# Reading a Binder for a Tail Assembly Chaperone, Swap by Swap

The target is a tail assembly chaperone (the sequence may be one domain of it), and the binder is an 83-residue miniprotein.

Target sequence: MRGQINLSLSDGKVIPLRFCTWSLKRFCKLQGIGPTQIGDALSGEDALDAIINLVRSAAEYPFYKEGKMPDFKEVDVCDWIDDMGGISSDKFKDIMAALSDSMNSGIEQPQTTSTEDGEVKKN

Starting binder sequence: MRRKLSEEVGKLVRKFMAEAFKEMVKNFKKNADKVTEEDYEKMKKNILTWYLIFGGDPEFKELFKEFFKVVRELERKLREREG

Every structure here, and every verdict of better or worse binding, is computed by a structure prediction model scoring each variant's interface; nothing has been measured in a laboratory.

## Trial 1

Does the binder bind the target better with Glu7→Asp + Met17→Val + Ile53→Val, compared with the starting design as the current lead?

Result: No, the prediction is worse, and the starting design remains the lead. Binder residues 7 and 17 sit in helix 1, and residue 53 in helix 2. Neither the lead nor the variant settles into a pose that can be trusted, so there are no reliable contacts to compare. Asp keeps the negative charge on a shorter side chain, while both Val swaps trim hydrophobic bulk. That lost bulk may be part of the cost, but the three swaps cannot be separated.

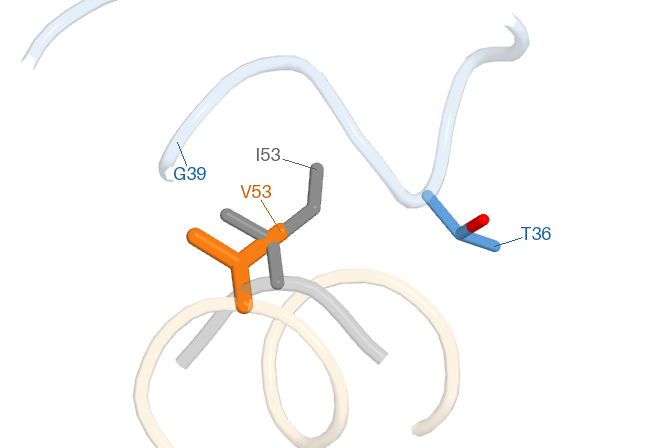
Close-up of Ile53→Val near target residues Thr36 and Gly39, with the old binder laid onto the new pose: old side chain gray, new one orange, target residues blue. Each close-up shows one of several predicted models, with close polar atoms joined by dashes; some don't hold up in repeat predictions, and the text doesn't count them.

## Trial 2

We would like to know, if possible, whether the variant with Val9→Tyr + Phe16→Tyr + Leu52→Ala should be considered a downgrade from the current lead.

Result: No, it is predicted to be essentially a lateral move, and the lead stays as it is. Positions 9 and 16 lie on helix 1, and position 52 on helix 2. Tyr9 is larger and aromatic, Tyr16 keeps its ring and gains a hydroxyl, and Ala52 is much smaller than Leu. Gains and losses might cancel, but with no dependable pose before or after, the contacts cannot show it.

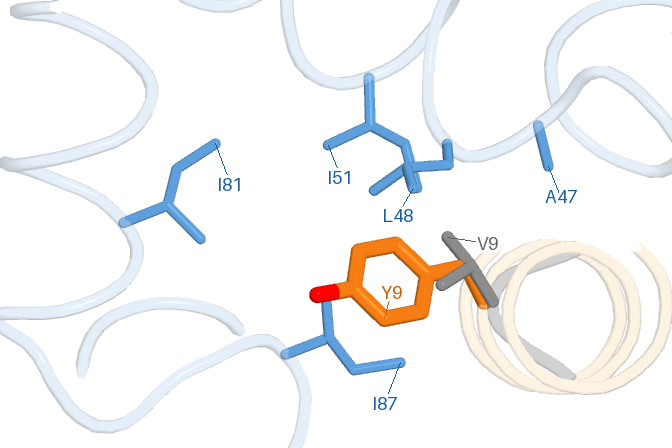
Close-up of Val9→Tyr, with target residues Ala47, Leu48, Ile51, Ile81 and Ile87.

## Trial 3

In what direction, if any, would Val13→Ile + Met17→Ile + Leu52→Ile move binding to the target?

Result: Downward, according to the prediction, so the lead is unchanged. Residues 13 and 17 are in helix 1, and residue 52 is in helix 2. All three side chains stay hydrophobic, which suggests that greasiness alone is not enough and that shape may matter too. The model places neither version with confidence, so no particular contact can be blamed.

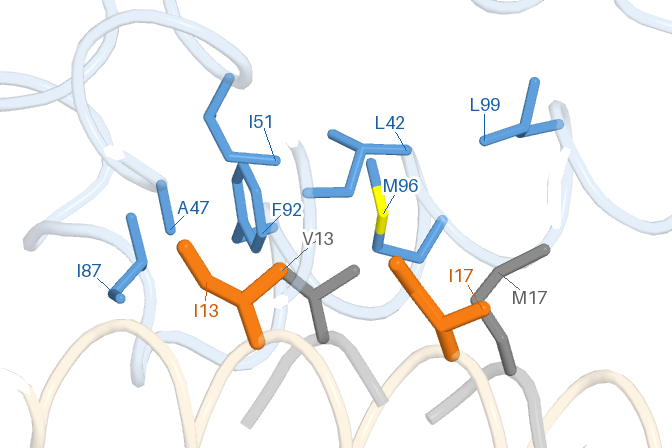
Close-up of Val13→Ile and Met17→Ile, with target residues Leu42, Ala47, Ile51, Ile87, Phe92, Met96 and Leu99.

## Trial 4

Does the binder bind better with Leu12→Tyr + Phe16→Met + Lys34→Leu?

Result: No, about the same by prediction, and the lead is kept. All three positions belong to helix 1. Tyr12 brings a ring and a hydroxyl, Met16 gives up a ring but stays hydrophobic, and Leu34 removes a positive charge. The poses are too uncertain to say whether these changes offset one another or simply matter little.

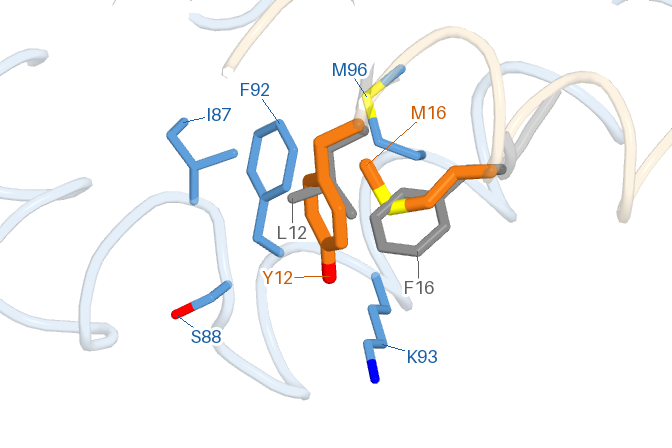
Close-up of Phe16→Met and Leu12→Tyr, with target residues Ile87, Ser88, Phe92, Lys93 and Met96.

## Trial 5

We would like to know whether Val13→Leu + Lys34→Tyr should count as a downgrade from the current lead.

Result: Yes, a predicted downgrade, and the lead holds. Both residues are in helix 1. Leu13 is slightly larger than Val, and Tyr34 trades a positive charge for an aromatic ring. Extra size at 13 may be unwelcome, as it also may have been in the Ile13 combination, but position 34 changes here as well. No trustworthy contacts exist to settle it.

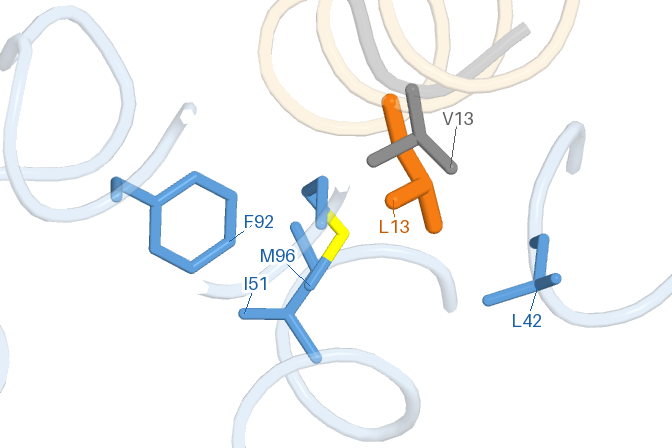
Close-up of Val13→Leu, with target residues Leu42, Ile51, Phe92 and Met96.

## Trial 6

In what direction, if any, would Arg2→Ser + Gly10→Lys + Leu12→Gly move binding?

Result: Downward, the model predicts, and the lead is not replaced. Residue 2 is in the loop before helix 1, while 10 and 12 are within that helix. Ser2 loses a positive charge, Lys10 adds a long charged side chain, and Gly12 strips away a hydrophobic one. Losing Leu12 is a plausible part of the cost, though the pose is too unsure to confirm any contact there.

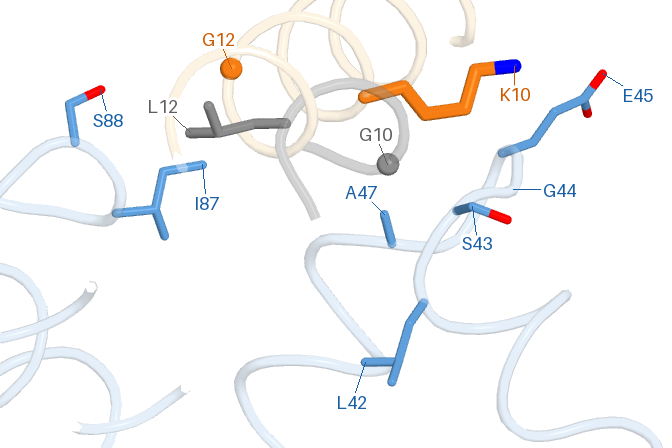
Close-up of Gly10→Lys and Leu12→Gly, with target residues Leu42, Ser43, Gly44, Glu45, Ala47, Ile87 and Ser88.

## Trial 7

Does the binder bind the target better with Arg14→Lys + Met17→Thr?

Result: No, worse by prediction, so the lead carries on unaltered. Both positions are in helix 1. Lys14 preserves the positive charge, whereas Thr17 is smaller and more polar than Met. The second change looks the more disruptive on chemistry alone, but that is an inference: the contacts are unresolved on both sides of the comparison.

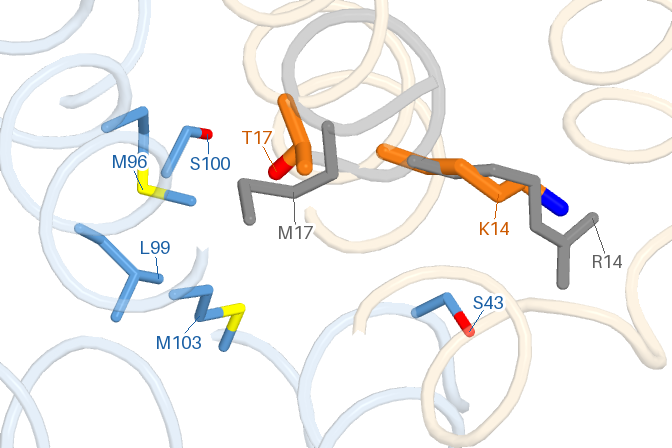
Close-up of Met17→Thr and Arg14→Lys, with target residues Ser43, Met96, Leu99, Ser100 and Met103.

## Trial 8

Should the variant with Glu7→Lys + Met24→Glu be considered a downgrade from the current lead?

Result: No, it is predicted to be a sideways step, and the lead stays. Both swaps fall in helix 1. Position 7 flips from negative to positive, while position 24 goes from hydrophobic to negative. One may offset the other, but without a confident pose there are no contacts to test that idea.

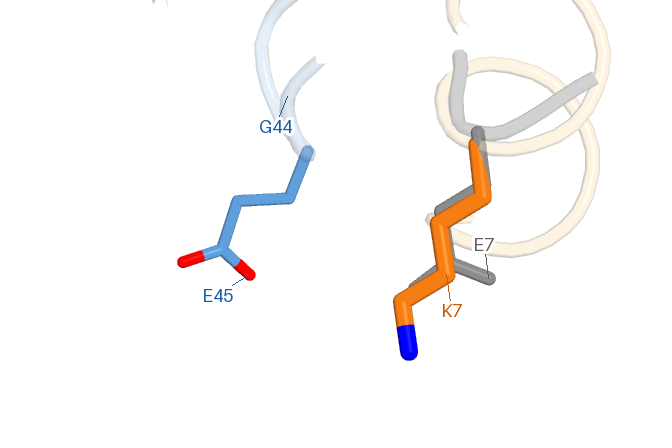
Close-up of Glu7→Lys, with target residues Gly44 and Glu45.

## Trial 9

In what direction, if any, would Val9→Lys + Leu12→Glu + Phe54→Leu move binding?

Result: Downward in the prediction, and the lead is retained. Residues 9 and 12 lie on helix 1, and residue 54 on helix 2. Two hydrophobic side chains become charged, and an aromatic ring is lost. Charge replacing greasy surface is a likely contributor, although neither pose is firm enough to show what was touched.

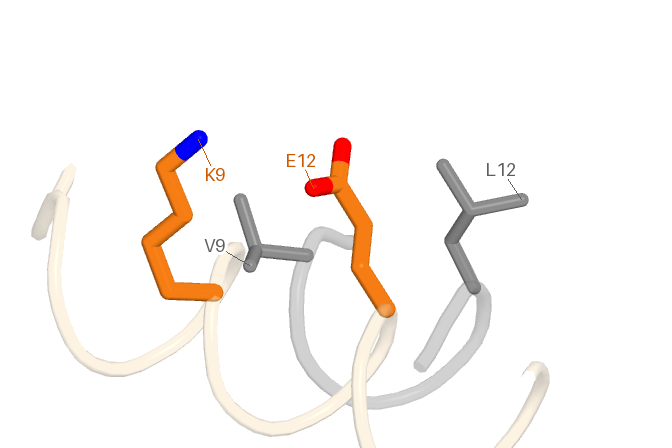
Close-up of Val9→Lys and Leu12→Glu, with the old binder laid onto the new pose and no target residue close enough to be drawn.

## Trial 10

Does the binder bind better with Ser6→Arg + Met17→Trp + Phe54→Thr?

Result: No, worse by prediction, and the lead remains. Positions 6 and 17 are in helix 1, and 54 is in helix 2. Arg6 is bulky and positive, Trp17 is much larger than Met, and Thr54 exchanges a ring for a small polar side chain. Any of these size changes could hurt, and the unsettled poses do not single one out.

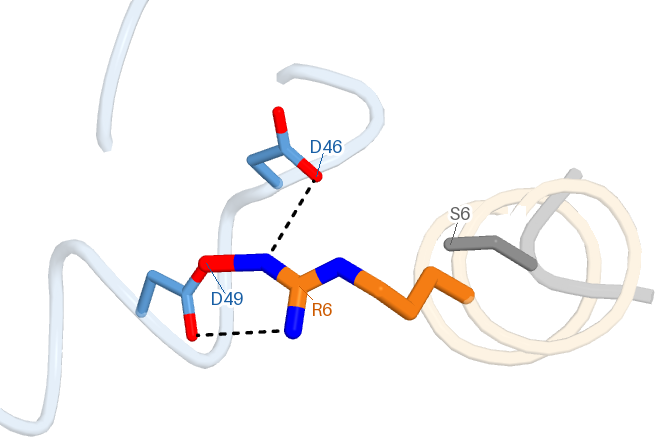
Close-up of Ser6→Arg near target residues Asp46 and Asp49, with the old binder laid onto the new pose.

## Trial 11

We would like to know whether Gly10→Asn + Asp57→Asn is a downgrade from the current lead.

Result: Yes, a downgrade as modelled, so nothing is carried forward. Residue 10 is in helix 1, and residue 57 is in the loop after helix 2. Asn10 adds a side chain where Gly has none, and Asn57 removes a negative charge. Crowding at 10 is one possible reason, in line with the Lys10 combination, but no reliable contact supports or refutes it.

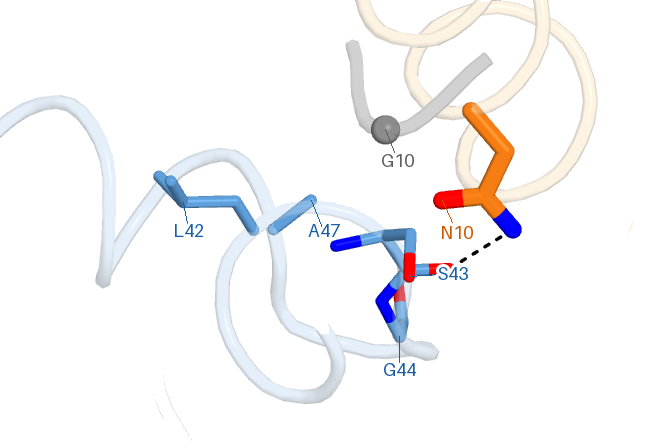
Close-up of Gly10→Asn, with target residues Leu42, Ser43, Gly44 and Ala47.

## Trial 12

In what direction, if any, would Val9→Ala + Asn46→Ser move binding to the target?

Result: Upward, the model predicts, and this variant becomes the current lead. Neither residue had a dependable contact before. Now Ala9, in helix 1, rests against target Ile87, and Ser46, in helix 2, sits against target Ile107. Both new side chains are smaller, which may allow a closer fit, though the pair was tested together and the credit is shared.

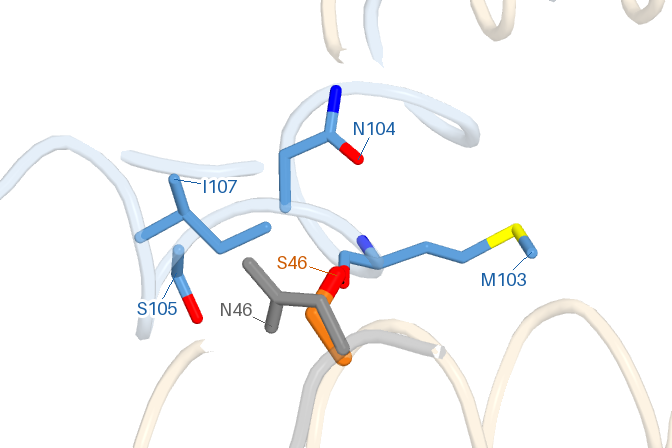
Close-up of Asn46→Ser, with target residues Met103, Asn104, Ser105 and Ile107.

## Trial 13

Does the binder bind better with Ala9→Gly + Trp50→Tyr + Leu52→Phe?

Result: No, far worse by prediction, and the lead keeps Ala9, Trp50 and Leu52. In the lead, Ala9 in helix 1 meets target Ile87. In helix 2, Trp50 lies against Ser100 and Met103 and hydrogen-bonds to Asn104, while Leu52 has only slight contact with Pro35 and Thr36. In the variant, none of these contacts can be placed with confidence. Replacing the large Trp ring system with a smaller one may weaken that anchor, but three swaps share the blame.

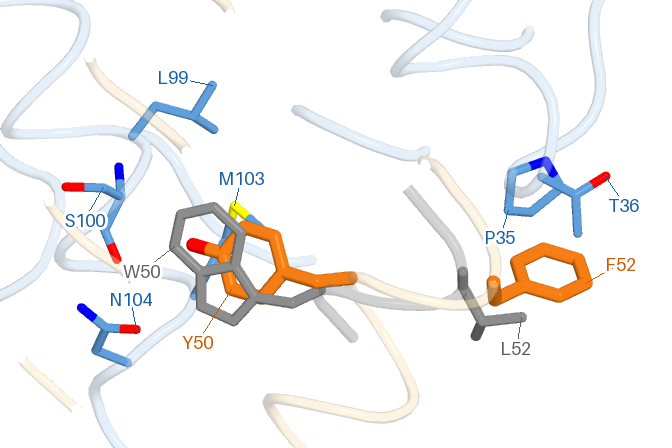
Close-up of Trp50→Tyr and Leu52→Phe, with target residues Pro35, Thr36, Leu99, Ser100, Met103 and Asn104, the variant laid onto the earlier design's pose.

## Trial 14

Should the variant with Phe16→Tyr + Met43→Phe + Asp57→Val be considered a downgrade from the current lead?

Result: No, a large predicted upgrade, and it takes over as the lead. Tyr16, in helix 1, keeps Phe's contacts with target Phe92, Lys93 and Met96. In helix 2, Phe43 turns Met's faint touch on Ile107 into fuller packing. In the loop, Asp57 only grazed Ser43, while Val57 sits against Gly39. More hydrophobic contact at 43 and 57 is the likeliest reason, without showing which swap counts most.

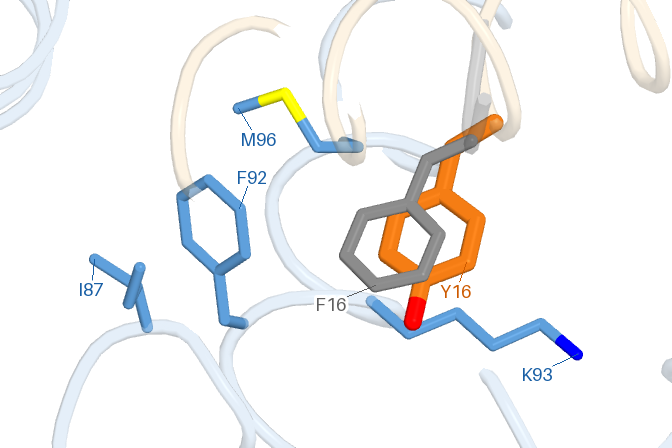
Close-up of Phe16→Tyr, with target residues Ile87, Phe92, Lys93 and Met96.

## Trial 15

In what direction, if any, would Glu7→Gly + Ala9→Arg + Val57→Thr move binding?

Result: Sharply downward, by prediction, so the lead is untouched. Before the swaps, Glu7 in helix 1 lightly contacts target Glu45, Ala9 meets Ile87, and loop residue Val57 covers Gly39. Afterward, no contact at these positions is reliable. A large, charged Arg is a poor match for hydrophobic Ile87, which probably contributes, but the other two swaps may as well.

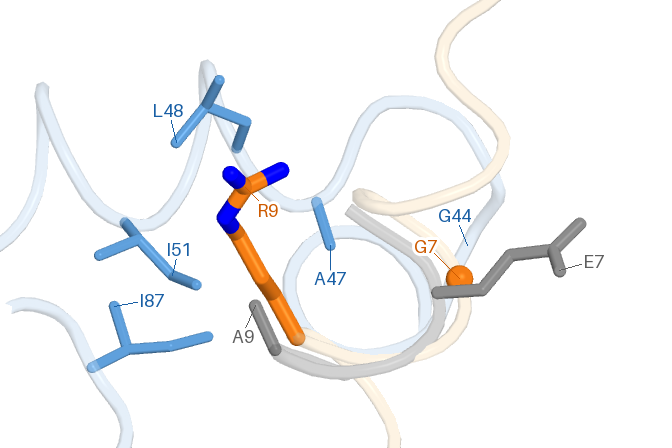
Close-up of Ala9→Arg and Glu7→Gly, with target residues Gly44, Ala47, Leu48, Ile51 and Ile87.

## Trial 16

Does the binder bind better with Arg14→Lys + Phe28→Tyr + Asp39→Glu?

Result: Yes, better by prediction, and the variant becomes the lead. In helix 1, Arg14 packed against target Ser43 and hydrogen-bonded to its backbone; Lys14 keeps the packing but not that bond. Tyr28 stays against Ile107, as Phe did. Residue 39, in helix 2, has no steady target contact either way. Elsewhere, binder Met24 and Ser46 leave Ile107, and Ser46 moves against Asn104. These contacts do not clearly explain the gain.

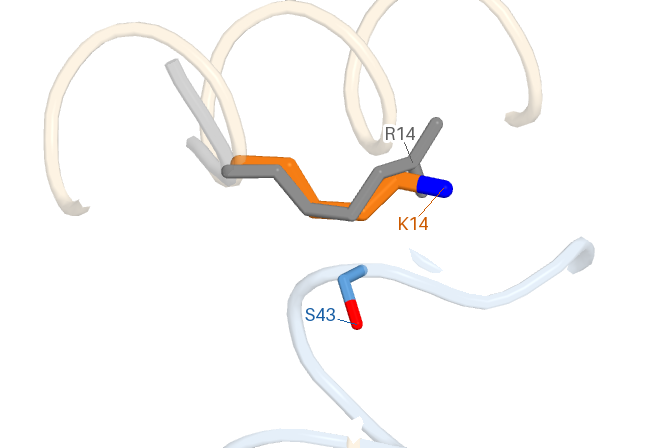
Close-up of Arg14→Lys beside target residue Ser43.

## The finished design

The overall best is the variant from Trial 16, predicted to be far better than the starting design and now placed with confidence.

Final binder sequence: MRRKLSEEAGKLVKKYMAEAFKEMVKNYKKNADKVTEEEYEKFKKSILTWYLIFGGVPEFKELFKEFFKVVRELERKLREREG

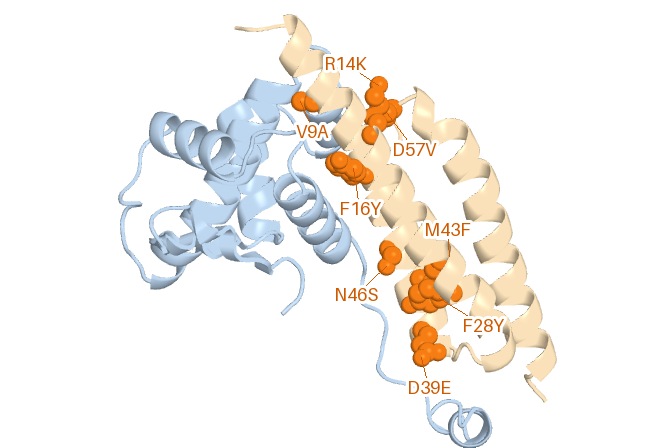
The whole final complex, with the target in pale blue, the binder in pale orange, and side chains that differ from the start as orange spheres.

## What this target wants from a binder

The predictions favor a hydrophobic face on helix 1. Binder Val13 meets target Leu42, Ile51, Phe92 and Met96, and Met17 meets Met96, Leu99 and Ser100. Every combination that altered either residue was predicted worse, though neither was ever changed alone. At 16, an aromatic side chain suits Phe92, Lys93 and Met96; Tyr is in the best design, yet Tyr and Met each appeared in neutral combinations. At 9, small Ala fits beside Ile87, while combinations with Gly, Lys or Arg fared worse.

Helix 2 calls for Trp50 against Ser100 and Met103, with its hydrogen bond to Asn104. Ile53 and Phe54 add hydrophobic contact around Ile38, Gly39 and Met103, and small Ser46 suits the area near Asn104 and Ser105. In the following loop, Val57 covers Gly39 and Asp40; sets with Asn or Thr there did worse.

Polar side chains still have a place at the edges: Ser6 hydrogen-bonds to the backbone of target Glu45, Ala47 and Leu48. Glu7 remains a puzzle, since it sits near the like-charged Glu45, yet no replacement tried there came with a gain.

The predictions therefore favor keeping the hydrophobic core, avoiding charge beside Ile87, and leaving Gly10 bare. Most swaps were tested in groups, so these are leads to test singly, not settled rules.